A binder at this site on the bacterial ribosomal RNA small subunit methyltransferase A faces a mixed surface of strands, loops and short helical stretches. It must cover aliphatic and aromatic side chains while finding partners for the charges and backbone groups beside them, which lose their water as the surfaces meet.

The target sequence was MISHPTDPHAFIPKKSLGQHFLVGPGVRQKIIEACDLRPDDVVLEIGPGKGALTRPLSERVSKVFAVEKDDRLAARLKQEFAGTNVAILHADILEYPFERLPCGVKIVGNLPYNIATPIIEKVLAFRRKFTAFYMTVQWEYGSRMAAGPHSKEYGSLSCFVQYYADVKKLFKIPPAAFMPPPKVQSCFLRLDMKERPPLPAGSEEWLFKVIRTCFNQRRKMVQNSLSSLLPKKEIDVILQGLHIDSRLRAEDISLEDYVRLADRARQG

The starting design, a 78-residue minibinder, was SDDSLISSLLVFLWTLQRDGGKEAVREFLEALERGDAEEMIRILRESDFSDDEAEIERVVEVLRERGITAEDLEEYLR

In silico complex, binder last:
């Protein structure tokens, strides 16, 4: 019997890290073209994997900082990109201190799907460092980020992301473009960071408490779901003054109307 | 973590070099070559690497513990 040698370091994706390596060369090219790269860009790459995007990024921008948590991938990438404009940062992106990044950074990431939300939340908390965030996410998750009122995808995530960024779903990515293929389709999307929201809330914390309260009870009328925060009579007066039908559900309220509602409710 | 701290130093030094701090970066690398921890700390403090003195001291200590050389850092500063 002939033993087949097994390399324990041969790039077996770790399931706990949600590793899906981009392998489709056509998809790789579409991603690079969609990033609108400029020669003076500084790119933070999240999860470079085997470097499928890292090389073409490095050829088109002034600097790439590639953050990789996996010990084996980081070591290989450091060797591959030695002598180039790529710095491999062996770190956990969630622990990395964004306050030390220069301003004007463009983010490109093939995000681990299980931690996509915490990564996006952190990026948006430091949004003034960044011009744009290009990412792969699951198709449904991207649909929730981009959704407007009157769709079942519209929710707290939609409101949260769109308060801070303009969301564009750019294209669908089939599972075959990854190894191992994920169970569901992916999308490539862009967040363009807003310098400030067009209708800023008086208190962002209160705004998102109101939004979460409504969406946690999304099958109820808004007047009923908000009764945990304010007396129902006061809610009715506020809704009437804003010309919002008191029978609407969370999914029927625009982000702008949530801001107006939250501001009126805080005052009184 | 120490990994995140070293990674943040690399980004900081690259940015400082780009933004007109080439002399400070050069002095830092020379201090690293000499093993002059006090000078490395002074340069990072004066360049505003961190508001936390313990972080400044820790990153200098980790450079020594890991045997990171000035040549190693120059590789990342391209």
């Amino acid at each position: 019997m002939i033993s087949h040698p097994t390399d324990p370091h041969a790039f077996i994706p770790k399931k706990s890290l949600g590793q899906h390596f981009l392998v489709g060369p056509g998809v790789r090219q579409k991603i690079i073209e969609a990033c609108d790269l400029r020669p003076d860009d500084v790119v933070l790459e999240i999860g470079p994997g085997k470097g499928a995007l890292t090389r073409p990024l490095s050829e088109r921008v002034s600097k790439v900082f590639a953050v990789e948590k996996d010990d084996r991938l980081a070591a290989r990438l450091k060797q591959e990109f030695a002598g180039t404009n790529v710095a491999i940062l062996h770190a956990d992106i969630l622990e990395y201190p964004f306050e030390r990044l220069p301003c004007g950074v463009k983010i490109v990431g093939n995000l681990p799907y299980n931690i996509a939300t915490p990564i996006i939340e952190k990026v948006l908390a430091f949004r003034r460092k960044f011009t744009a965030f290009y990412m792969t996410v699951q198709w449904e998750y991207g649909s929730r980020m981009a959704a407007g009122p009157h769709s079942k995808e519209y929710g707290s995530l939609s409101c949260f992301v769109q308060y801070y960024a303009d969301v564009k779903k750019l294209f669908k990515i089939p599972p075959a473009a990854f190894m191992p293929p994920p169970k569901v389709q992916s999308c490539f999307l862009r967040l363009d960071m807003k310098e400030r929201p067009p209708l800023p809330a008086g208190s962002e914390e209160w705004l998102f408490k109101v939004i979460r309260t409504c969406f946690n009870q999304r099958r109820k009328m808004v007047q009923n779901s908000l009764s945990s925060l304010l007396p129902k009579k006061e809610i009715d007066v506020i809704l009437q003054g804003l010309h919002i039908d008191s029978r609407l559900r969370a999914e029927d309220i625009s982000l702008e109307d949530y801001v107006r509602l939250a501001d009126r409710a805080r005052q009184g | 973590s120490d990994d995140s701290l070293i990674s943040s130093l690399l980004v900081f030094l690259w940015t400082l070099q780009r933004d007109g701090g080439k002399e400070a970066v050069r002095e830092f690398l020379e201090a690293l070559e000499r093993g002059d921890a006090e000078e490395m700390i002074r340069i990072l403090r004066e360049s505003d690497f961190s508001d936390d003195e313990a972080e400044i001291e820790r990153v200098v200590e980790v450079l020594r513990e890991r045997g990171i050389t000035a040549e190693d850092l120059e590789e990342y500063l391209r």

All structures and changes in binding reported here were predicted, and none was measured. Each candidate carried substitutions in the parent, the best design up to that point, and was compared with it.

## Candidate 1: S4A

S4, in the binder's first helix, only grazed the target's A91, D92, E95, Y96 and P97. Placed in the starting design, S4A favorably shifted predicted binding. Alanine packed against the target's E95, and its preference for helices may also have steadied this end of the binder. The substitution was carried forward.

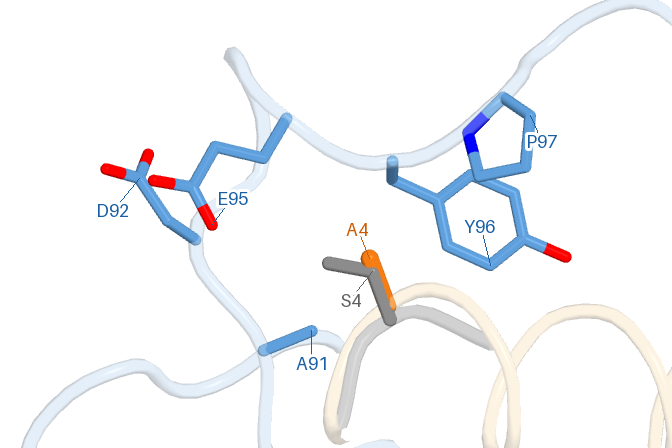
S4A near the target's E95, Y96 and P97, with the old side chain in gray, the new one in orange and target residues in blue. In every panel, a dashed line is a polar contact in that particular model; a bond that most other predictions lack is treated as absent in the text.

## Candidate 2: L10P

L10, further along that helix, rested on the target's strand residue L89. Versus the parent, L10P was predicted to bind better. Proline scarcely reached L89, but the binder's Y76 now packed there and hydrogen bonded to the target's I88 backbone, while the binder's S7 bonded to the target's H90 backbone. Proline usually strains a helix, so the benefit plausibly came from letting neighbors settle closer. L10P joined S4A in the parent.

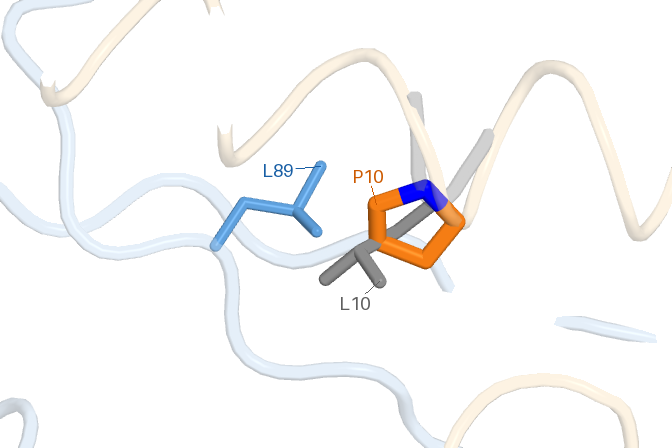
L10P beside the target's L89.

## Candidate 3: V11P

The binder's V11 lay against a hydrophobic cluster formed by the target's F65, L89 and L101. With V11P applied, predicted binding weakened. Proline touched the same residues, although the binder's Y76 left L89. Consecutive prolines may have distorted the helix, or the ring may have fitted the cluster less well than valine.

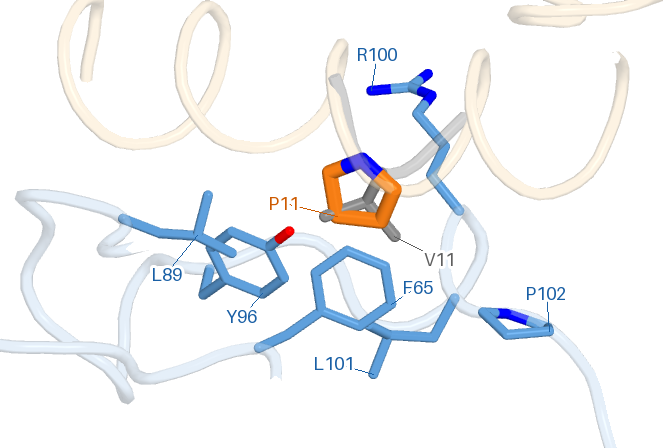
V11P among the target's F65, L89 and L101.

## Candidate 4: S7N

The binder's S7 packed on the target's L89 and Y96 and hydrogen bonded to its H90 backbone. S7N was evaluated for its effect on binding, and the prediction was about neutral. Asparagine kept the H90 bond and Y96 packing, and its backbone bonded to Y96. Lost contacts with the target's L89 and E95 may have offset that gain. The parent was retained.

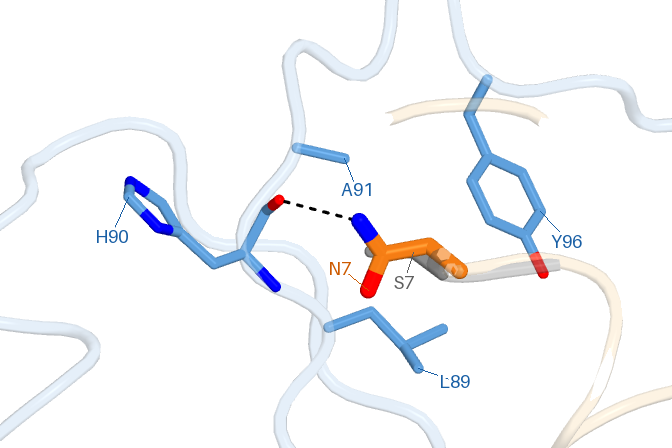
S7N with the target's L89, H90 and Y96.

## Candidate 5: L5Y and S8P

In the first helix, L5 brushed the target's R100, while S8 lay against its Y96, P97 and R100. In simulations, the variant with L5Y and S8P was predicted to bind far less favorably than the parent. Tyrosine found no steady partner, proline lost Y96, and the binder's S1 and A4 left the target's E95. Another proline may have disturbed the helix, but the two effects could not be separated.

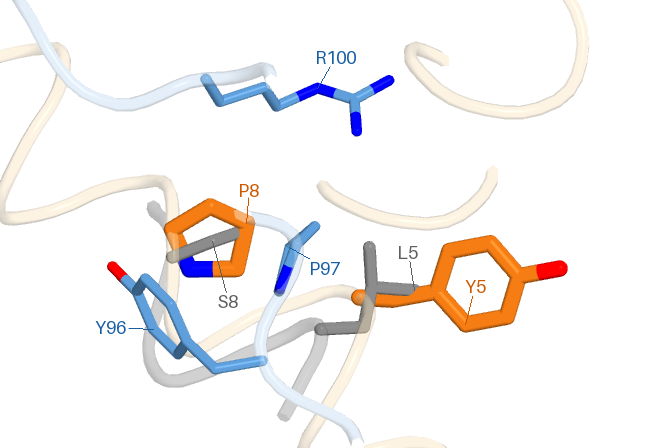
S8P and L5Y near the target's Y96, P97 and R100.

## Candidate 6: S8N

S8N altered only the binder serine facing the target's Y96, P97 and R100. Placed in the parent, it shifted predicted binding very unfavorably. Yet asparagine hydrogen bonded to Y96 and the P97 backbone and still packed on P97 and R100. The contacts did not explain the loss, though a larger amide may be costly to fit and desolvate here.

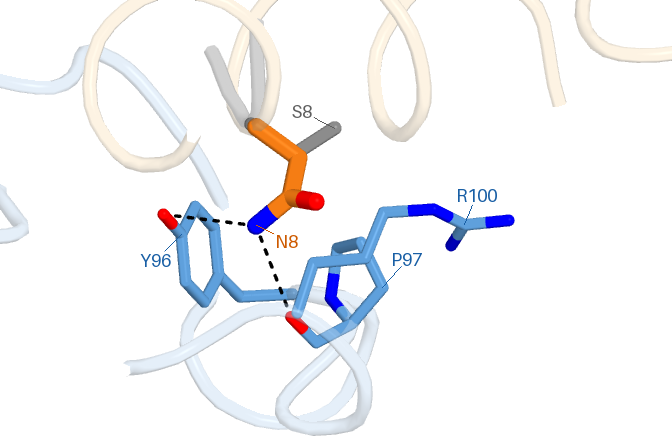
S8N facing the target's Y96, P97 and R100.

## Candidate 7: F49Q and R78W

The binder's loop residue F49 packed on the target's R100 and bonded to it through the backbone. Its terminal R78 made a backbone hydrogen bond to the target's K63 and packed on G83. Versus the parent, F49Q with R78W was predicted to bind much worse. Glutamine barely reached R100, and tryptophan lay on the target's K63 and T84 without the backbone bond. Separate attachment points had changed together, so either could have been responsible.

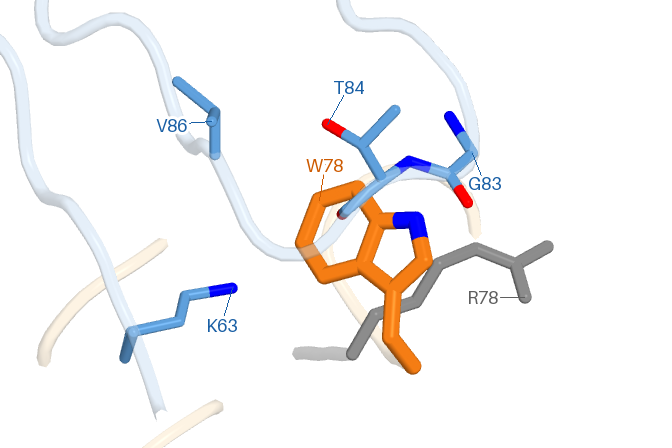
R78W beside the target's K63, G83 and T84.

## Candidate 8: R78E

R78E reversed the charge of the binder's last side chain, at the position that held the target's K63 and G83. When it was applied, predicted binding weakened sharply. Despite the nearby lysine, glutamate formed no salt bridge; the backbone bond disappeared, leaving only glancing contact with the target's G83 and T84. Arginine may have suited this loop by laying its long side chain along it.

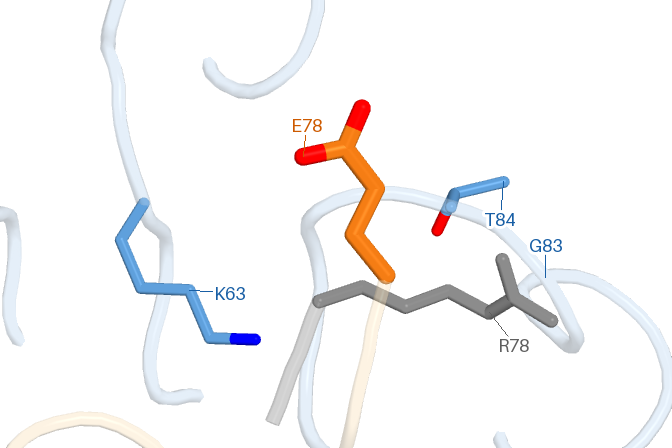
R78E near the target's K63, G83 and T84.

## Candidate 9: R18M and R78A

R18, in the first helix, lightly touched the target's V42 and P102, while R78 engaged its K63 and G83. R18M and R78A were evaluated together, and the computed effect on binding was strongly unfavorable. Methionine made no lasting contact. Alanine kept the backbone bond to K63 but lost G83. Every replacement of R78 had given up that packing, suggesting that it mattered, although R18M may have contributed here.

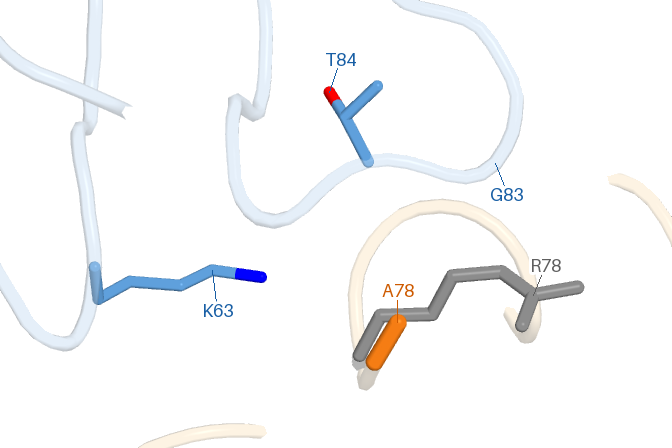
R78A with the target's K63, G83 and T84.

## Candidate 10: S7G

S7G removed the binder side chain that met the target's L89, Y96 and H90 backbone. In simulations, this variant was predicted to bind less favorably than the parent. Glycine made only a backbone hydrogen bond to Y96. Lost packing and a more flexible helix were both plausible costs.

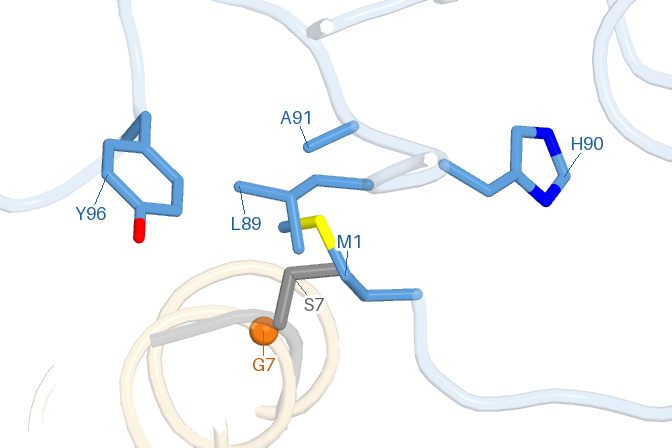
S7G near the target's L89, H90 and Y96.

## Candidate 11: S7A and F12Y

S7A changed the same serine, with its contacts to the target's L89, H90 and Y96, while F12Y changed a first-helix residue that skimmed the target's R100. The pair left predicted binding about where it was, and was not adopted. Tyrosine remained peripheral, and alanine packed on Y96 without bonding to H90. Unless F12Y masked a loss, the series at position 7 suggested that a side chain against Y96 mattered more than that bond.

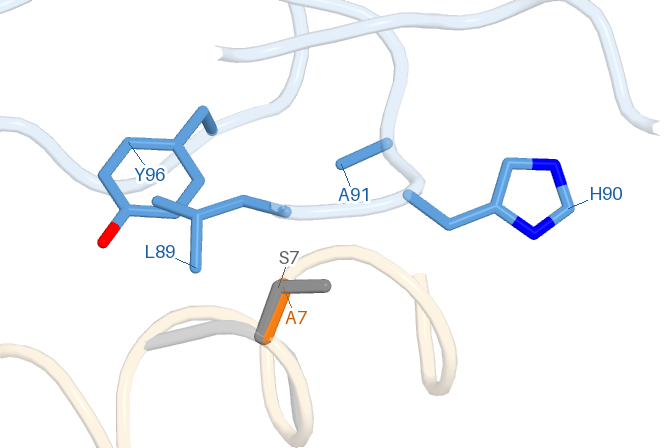
S7A with the target's L89, H90 and Y96.

## Candidate 12: A4I and V11N

The binder's A4 rested on the target's E95, and V11 on its F65, L89 and L101. Versus the parent, A4I with V11N was predicted to bind far worse. No reliable bound arrangement emerged, so new contacts could not be assigned. An amide would be poorly satisfied in the hydrophobic cluster, but the bulkier residue at position 4 could also have interfered.

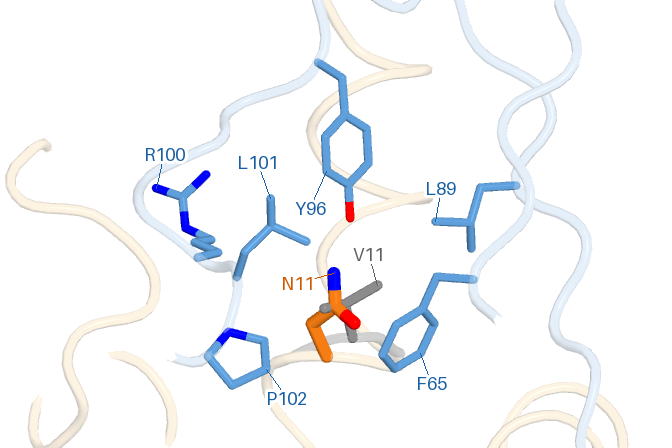
V11N, laid onto the parent's pose, among the target's F65, L89 and L101.

## Candidate 13: E55Q

E55, in the binder's fourth helix, formed a salt bridge with the target's R100. With E55Q applied, predicted binding persisted essentially unchanged. Glutamine hydrogen bonded to R100, suggesting that a neutral acceptor could serve about as well as a charge. The parent kept its glutamate.

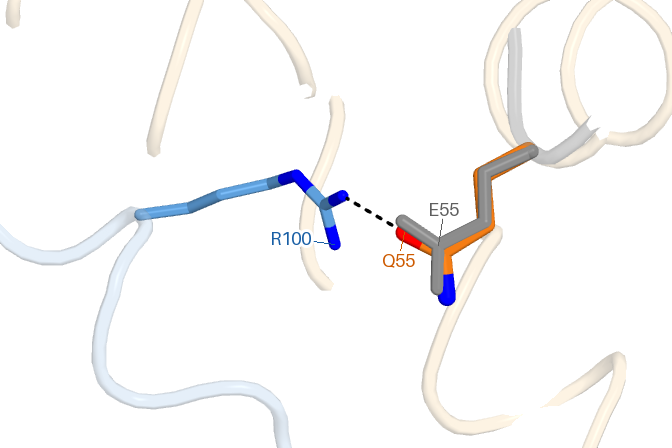
E55Q beside the target's R100.

## Candidate 14: V11I

V11I added a methylene group to the binder side chain that met the target's F65, L89 and L101. Its computed effect on binding was strongly unfavorable. Isoleucine kept those contacts and reached the target's Y96, but the binder's S7 left L89 and its Y76 lost the bond to the target's I88 backbone. The extra bulk probably displaced these neighbors. Taken with V11P, this suggested that shape mattered as well as hydrophobicity.

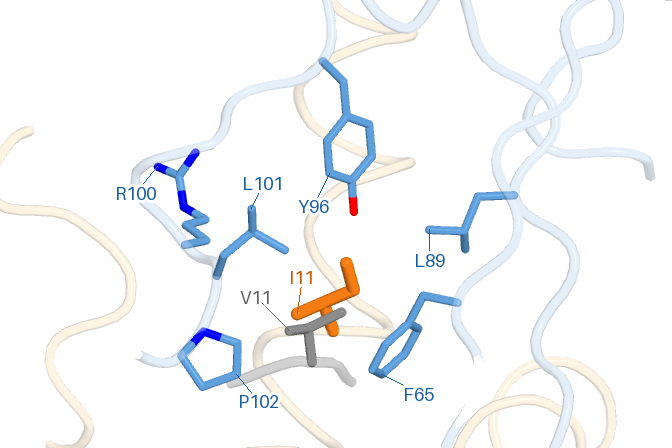
V11I among the target's F65, L89, Y96 and L101.

## Candidate 15: L77E

L77, in the binder's fifth helix, made only slight contact with the target's K63. In simulations, the L77E variant was predicted to bind far less favorably than the parent. Glutamate found no steady partner, and the distant first helix lost contacts with the target's E95 and L89 while gaining others. The local contacts explained little; leucine may have supported the binder's own fold.

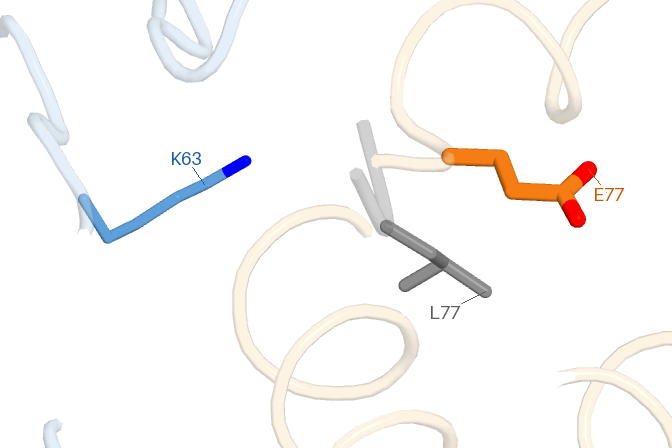
L77E near the target's K63.

## Candidate 16: F49W and E75I

The binder's F49 held the target's R100 by packing and a backbone bond. E75, in the fifth helix, packed on the target's A82 and hydrogen bonded to its G83 backbone. Together, F49W and E75I shifted predicted binding very unfavorably. Tryptophan preserved both interactions with R100, whereas isoleucine, whose side chain cannot hydrogen bond, lost hold of the loop. This made E75I the likelier cause, though it was never tested alone.

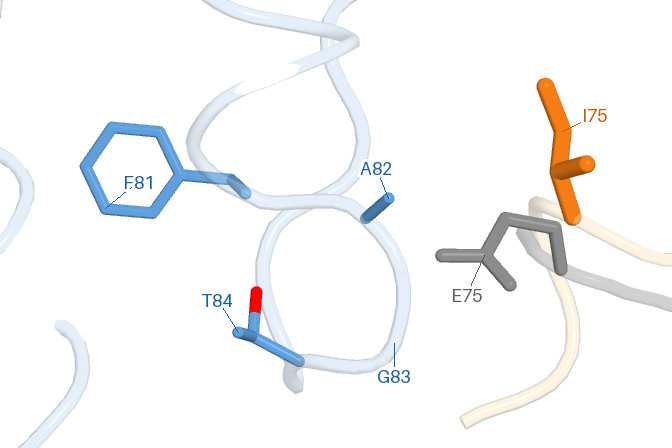
E75I near the target's A82, G83 and T84.

## Candidate 17: E71A and Y76Q

In the fifth helix, E71 had no steady target contact. Y76 packed on the target's A87 and L89, bonded to its I88 backbone, and bonded through its own backbone to the target's K63. Versus the parent, E71A with Y76Q was predicted to bind better. Alanine stayed clear of the target, and glutamine kept all of tyrosine's contacts except L89. The binder's S8 also gained a hydrogen bond to the target's R100. A slimmer amide may have suited the strand, or alanine may have stabilized the helix. Both substitutions were kept, with the credit unresolved.

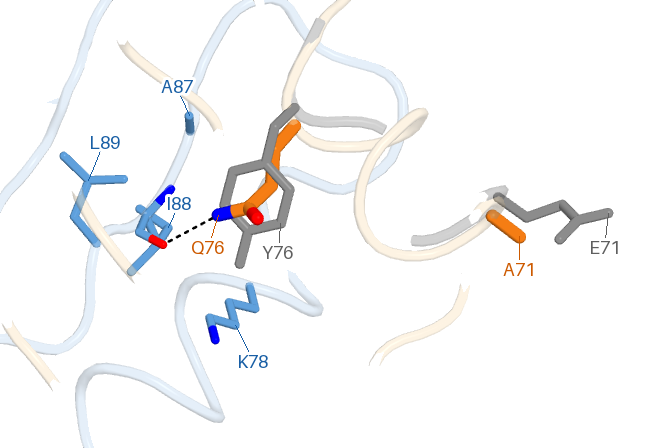
Y76Q and E71A with the target's K78, A87, I88 and L89.

## The resulting design and its interface

Candidate 17 was the best design overall, combining S4A, L10P, E71A and Y76Q. It was predicted to bind far better than the starting design, with a confidently modelled interface.

Its sequence was SDDALISSLPVFLWTLQRDGGKEAVREFLEALERGDAEEMIRILRESDFSDDEAEIERVVEVLRERGITAADLEEQLR

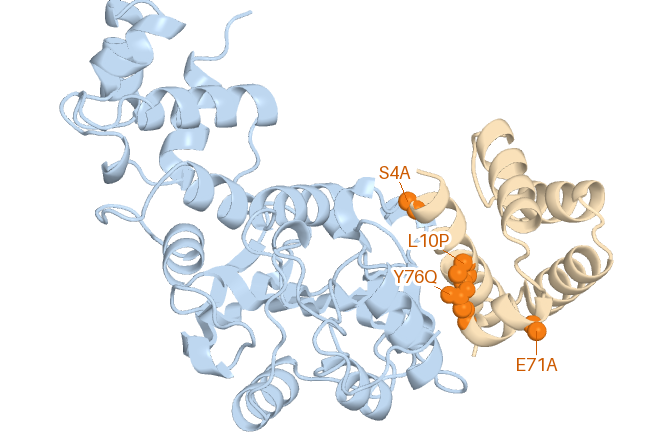
The final complex, with the target in pale blue, the binder in pale orange and side chains that differ from the start as orange spheres.

The predictions favored a closely fitted first helix on the target's hydrophobic patch. Binder V11 suited the target's F65, L89 and L101, and the untested W14 covered the target's V42, K63 and F65. Nearby, the binder did best with alanine at position 4, a modest side chain at 7 and serine at 8. Proline was favored over leucine at 10, but that benefit did not extend to 11.

Around this patch, the predictions favored polar partners. The target's R100 was held by binder F49, S50 and S8, along with an acceptor at 55 that did not need a charge. The target's K63 and its stretch from A82 to I88 were met by binder E75, a hydrogen-bonding residue at 76 and R78, supported by L77. The changes to avoid, on these predictions, were isoleucine or proline at 11, glycine at 7, asparagine at 8, glutamate at 77 or 78, and probably any that detached the binder's C-terminal end from the target's G83 loop.